# Designing a minibinder against a Veillonella bis(5'-nucleosyl)-tetraphosphatase

Target, the symmetrical bis(5'-nucleosyl)-tetraphosphatase or a domain of it: MLSFDEIQYRVSQWMGKKRFKHTLGVIESATQLAKLYNVDVEKARLAALLHDCAKEMPLKDMQALVEASKYEADDELLANGNLLHGLAGMIRAEKEFSITDLDVLEAIRVHTTGKVHMSKLDKVIFLADYIEPNRNFPGVDELRRLAEQDLDKAVLLGFDNTINHLIEQHLSIYPLTILGRNDVLQSCK

Starting binder, 85 residues: MTKKEKEIEKRLEKMIEDMAEDYGFSEEELERVLEVFRKKAEEELSAGMSPEELMEMVRESLEEVGFSFDEEDIEDDYDMQFPGY

The target site combined a basic patch (Lys18, Arg19, Lys55), a loop from Asn134 to Pro138, and a largely nonpolar pocket around Leu83, Thr162 and Leu166, with His165 and Gln169 nearby. The binder met these with acidic residues on helix 4, one face of helix 1, and a tail ending in Tyr85. Every structure and binding outcome here was computed, not measured.

## The tail and the end of helix 4

The first candidate, Ala47Lys/Met80Tyr/Pro83Phe, was expected to be a much weaker binder. Met80 had packed against target His22, Asn134 and Arg135, and Pro83 against Tyr130 and Phe137, while Ala47 only grazed the target. Larger rings may have crowded the site, but no reliable pose emerged to show which mutation mattered.

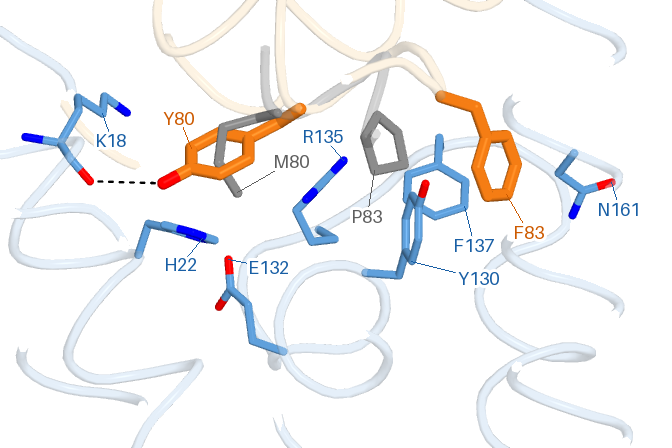
Met80Tyr and Pro83Phe near target His22, Tyr130, Arg135 and Phe137, with old side chains gray, new ones orange and target residues blue. These views use one predicted model apiece and draw its polar contacts as dashes; the discussion ignores those that don't recur across predictions.

With Asp18Glu/Gln81Met/Phe82Tyr, predicted affinity fell sharply. Binder Asp18 and Gln81 had both hydrogen-bonded to target Asn136, and Phe82 had rested on His165. Methionine cannot reproduce glutamine's amide chemistry, but the complex was too uncertain to assign a cause.

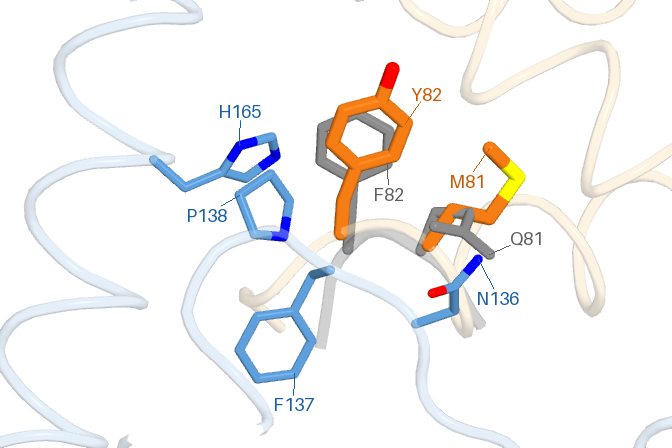
Gln81Met and Phe82Tyr beside target Asn136, Phe137 and His165.

## Helix 3, helix 1 and the pocket

Pro51Asp was predicted to be deleterious. This helix 3 proline had packed on target Gln169 and Leu171. Aspartate gave up Leu171 and hydrogen-bonded to His165 and Gln169, while on helix 1, Lys4 lost target Glu168, and Lys14 and Asp18 lost Asn136. The new polar contacts apparently did not compensate.

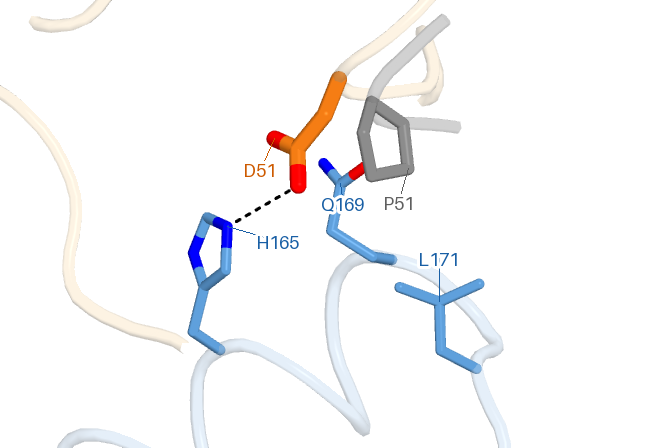
Pro51Asp with target His165, Gln169 and Leu171.

Asp18His, on helix 1, greatly reduced predicted binding. Histidine packed against target Asn136 without aspartate's hydrogen bond. Binder Lys14 also left Asn136, and Met80 lost its backbone hydrogen bond to target Arg135. A bulkier, less acidic residue may fit poorly between that loop and target Lys18.

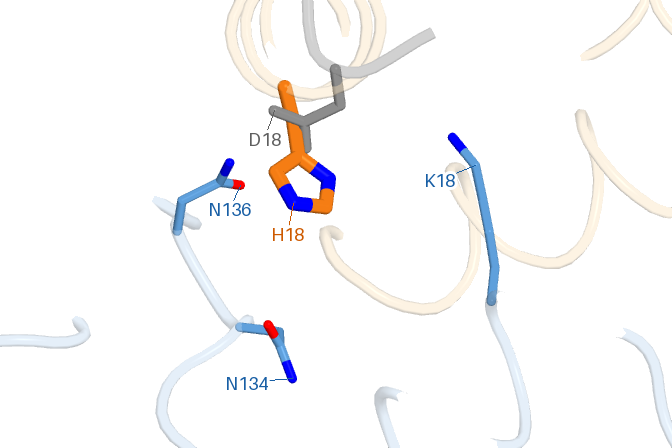
Asp18His among target Lys18, Asn134 and Asn136.

Predicted affinity also dropped steeply for Pro51Leu/Gln81Leu/Tyr85Trp, which could not be placed with confidence. Binder Tyr85 had filled the pocket and hydrogen-bonded to target Thr177 and the Tyr174 backbone. Tryptophan is larger and lacks the hydroxyl, a plausible problem that could not be separated from the leucine mutations.

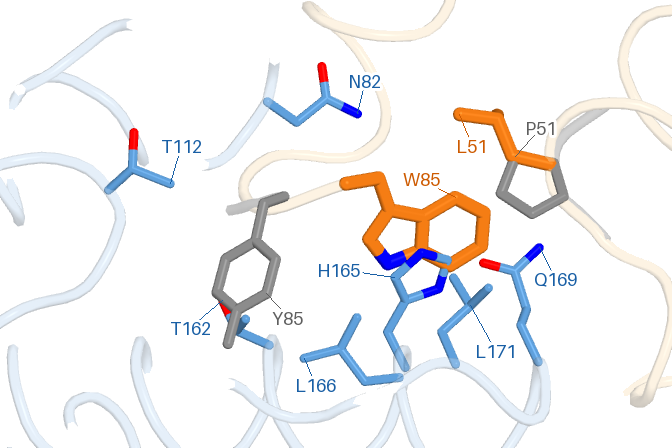
Tyr85Trp and Pro51Leu, laid onto the earlier design's pose, near target Thr162, Leu166, Gln169 and Leu171.

The Lys14Asn/Pro51Gln/Pro83Phe candidate was expected to be a weaker binder. Asn14 added a hydrogen bond to the target's Asn136 backbone, and Phe83 kept proline's partners while reaching Asn161. However, Gln51 stopped packing on Gln169 and Leu171, binder Tyr78 lost its hydrogen bond to Gln169, and Asp79 lost its salt bridge to target Lys55. Those losses may have outweighed the gains.

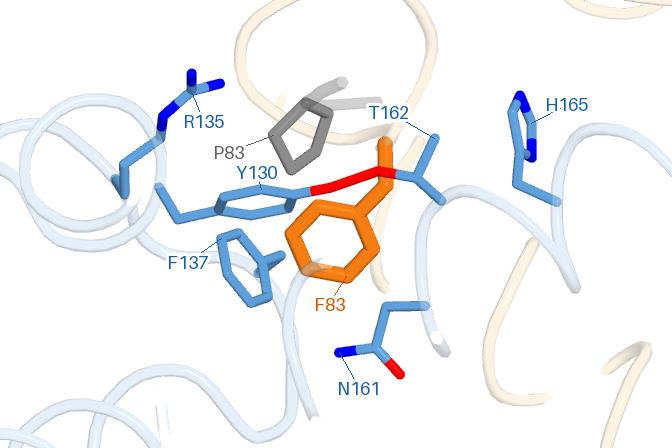
Pro83Phe next to target Tyr130, Phe137 and Asn161.

## Around target Lys18 and the Asn136 loop

For Asp22Phe/Asp77Phe/Pro83Lys, predicted binding was reduced. Both aspartates had formed salt bridges with target Lys18, and the phenylalanines offered only packing. Lys83 brought a positive charge close to target Arg135, and binder Asp79 again parted from Lys55. Poorer charge matching was a reasonable explanation for the set as a whole.

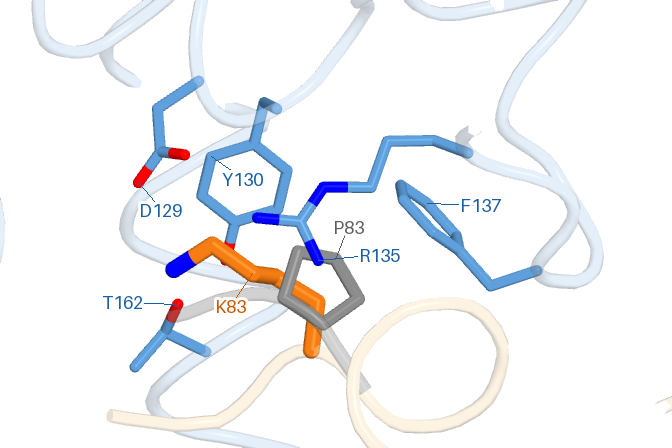
Pro83Lys near target Tyr130, Arg135 and Phe137.

Asp18Leu/Asp22Glu/Gln81Tyr was predicted to be strongly deleterious. It altered the binder residues that had hydrogen-bonded to target Asn136 and lengthened an acid paired with target Lys18. With no dependable model of the complex, the individual effects stayed unknown.

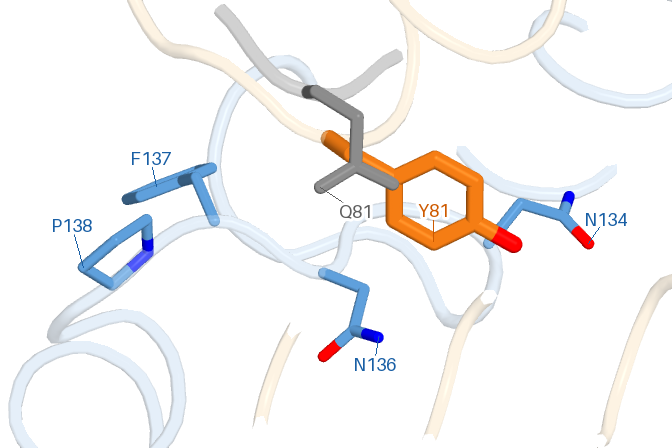
Gln81Tyr beside target Asn134, Asn136, Phe137 and Pro138.

Gly84Ser, in the tail, caused a large fall in predicted affinity. Neither residue made much contact, yet with serine, binder Tyr85 lost its packing on target Thr162, and the Tyr78–Gln169 and Met80–Arg135 hydrogen bonds to the target disappeared. Glycine probably allowed a backbone shape or close approach that seated the tail.

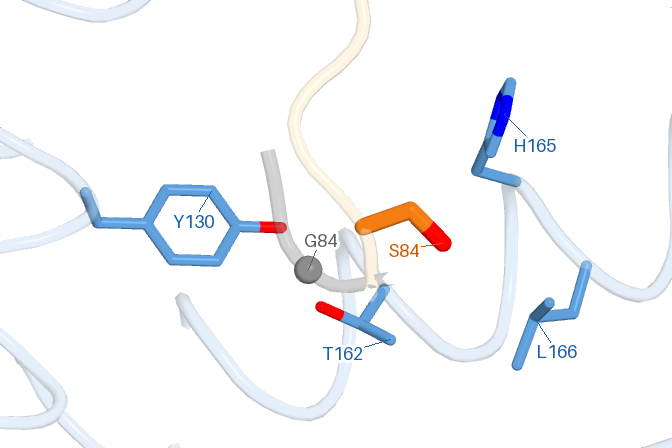
Gly84Ser with target Tyr130, Thr162, His165 and Leu166.

## Helix 4 along the basic patch

Asp77Tyr was predicted to be beneficial and became the working design. Tyrosine gave up the salt bridge to target Lys18 but still packed against it. An aromatic ring can lie along a lysine's hydrocarbon chain, which may have suited an already very acidic helix better than another carboxylate.

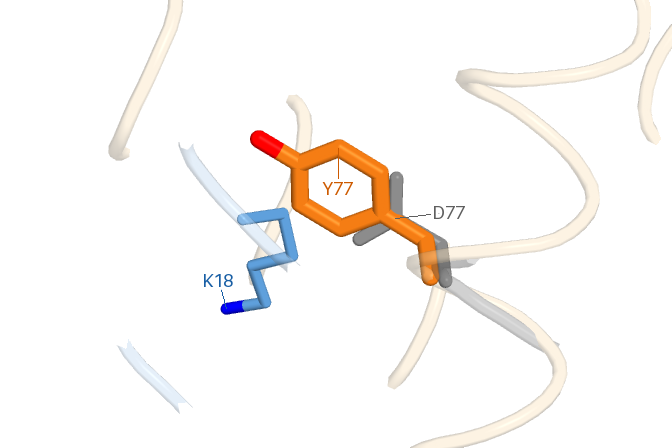
Asp77Tyr against target Lys18.

On that background, Leu54Ile/Asp76Tyr/Tyr77Val was expected to be a far weaker binder. Tyr76 packed on target Lys18 and Arg19 but lacked aspartate's salt bridge to Arg19, and the short Val77 made no lasting contact. Binder Asp79 also lost target Lys55. Position 54 stayed marginal, so a looser hold on the basic patch seemed the likelier cause.

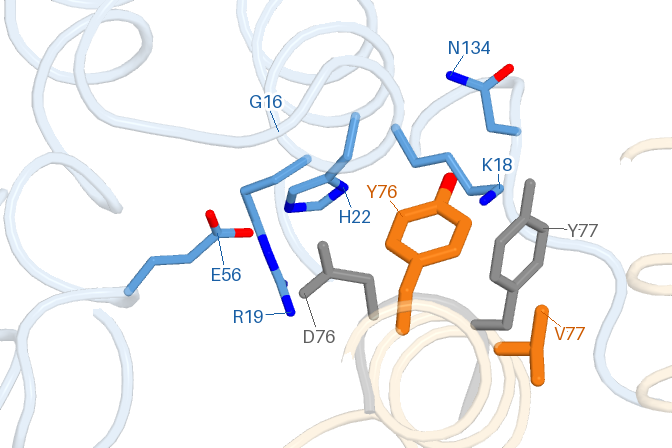
Asp76Tyr and Tyr77Val near target Lys18, Arg19 and Glu56.

Leu54Gly/Tyr77Phe/Gln81Arg sharply reduced predicted binding. Phe77 still packed on target Lys18, and Arg81 hydrogen-bonded to the Asn136 backbone, but binder Lys14 and Asp18 lost Asn136. Glycine may also have destabilized helix 3, although the contacts could not establish that.

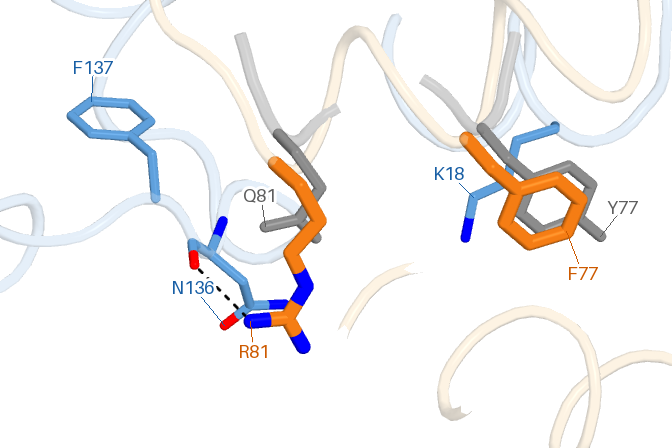
Gln81Arg and Tyr77Phe with target Lys18, Asn136 and Phe137.

## From His165 to Pro138

Pro51Asp, now combined with Tyr77, was predicted to be roughly neutral and was not kept. It again traded packing on target Leu171 for hydrogen bonds to His165 and Gln169. Binder Asp79 lost target Lys55, but helix 1 held on to Asn136 this time, which may explain the milder result.

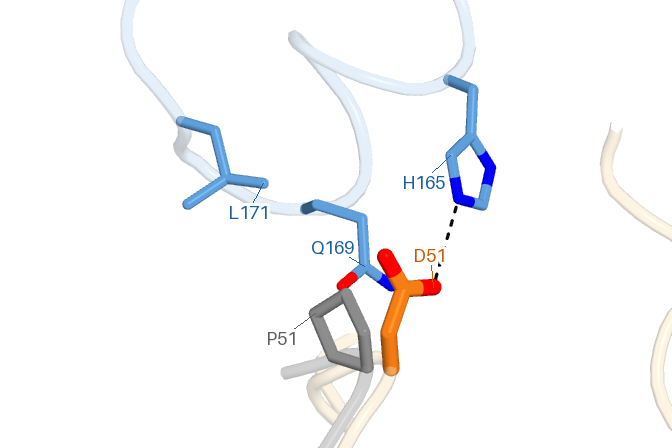
Pro51Asp in the Tyr77 background, with target His165, Gln169 and Leu171.

The Phe82Leu candidate showed a steep drop in predicted affinity. Leucine still touched target His165 and gained a backbone hydrogen bond to Arg135, while helix 1 lost contacts with Glu168 and Asn136. A flat ring may sit better against histidine, but the contacts did not fully explain so large an effect.

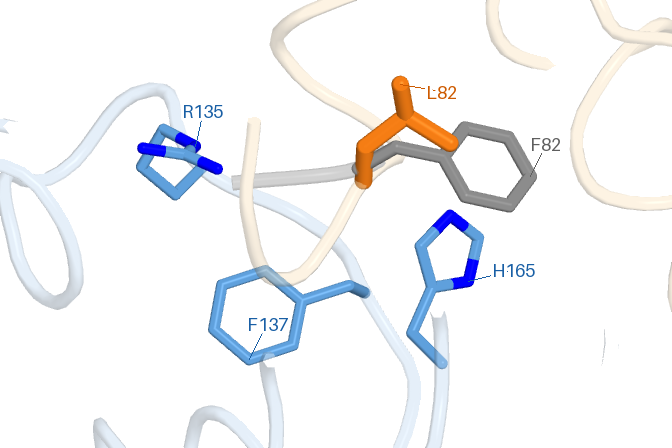
Phe82Leu near target Arg135, Phe137 and His165.

With Glu7Ser/Arg11Gln/Gln81Tyr, predicted affinity rose, and this became the working design. Ser7 brushed target Pro138, while Gln11 kept arginine's packing there and added a hydrogen bond to the Asn136 backbone. Tyr81 packed on Asn136 in place of glutamine's hydrogen bond. Binder Asp18 switched from Asn136 to a salt bridge with target Lys18, and Met80's backbone bond moved from Arg135 to Asn136. No mutation could be credited alone, particularly as Gln81Tyr had also appeared in a strongly deleterious set.

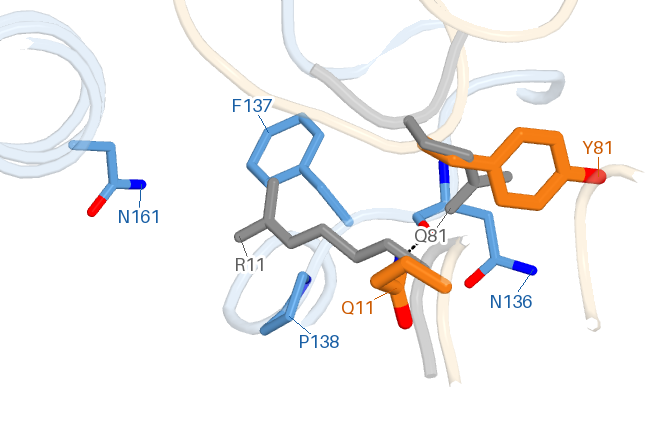
Arg11Gln and Gln81Tyr beside target Asn136, Phe137 and Pro138.

## What the predictions favor

The best design carried Glu7Ser/Arg11Gln/Asp77Tyr/Gln81Tyr. It had a confidently modelled interface and was expected to be a much stronger binder than the starting design.

Final sequence: MTKKEKSIEKQLEKMIEDMAEDYGFSEEELERVLEVFRKKAEEELSAGMSPEELMEMVRESLEEVGFSFDEEDIEDYYDMYFPGY

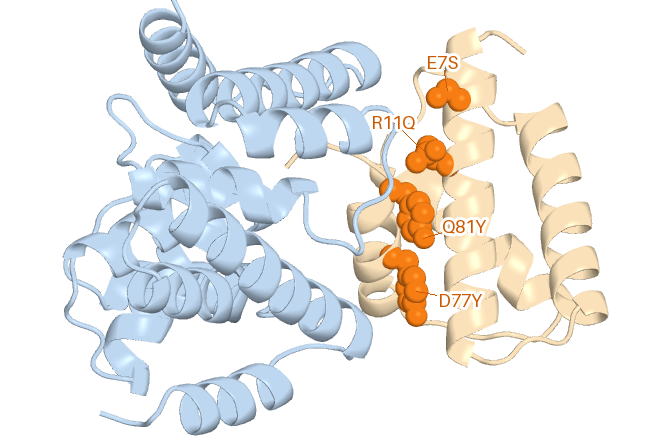
The whole final complex, with the target pale blue, the binder pale orange and the mutated side chains as orange spheres.

At the basic patch, the predictions favored acids at binder positions 76 and 79, paired with target Arg19 and Lys55, and a tyrosine at 77 lying against Lys18. Binder Asp18 was worth keeping, as every candidate that replaced it fared much worse. Along the target's Asn134–Pro138 loop, the preferred arrangement combined Met80 packing, backbone hydrogen bonds from helix 4, and polar Gln11 together with Ser7 and Tyr81.

The tail favored its original residues: aromatic Phe82 on target His165, compact Pro83 by Phe137, glycine at 84, and Tyr85 packed and hydrogen-bonded in the pocket. Nothing tried improved on Pro51 against target Leu171. The predictions argued against a side chain at 84 or leucine at 82 and, less firmly because other mutations came with them, against positive charge near target Arg135 or removing the acid at 76. Extra hydrogen bonds alone were a poor guide, since they often came at the expense of contacts elsewhere.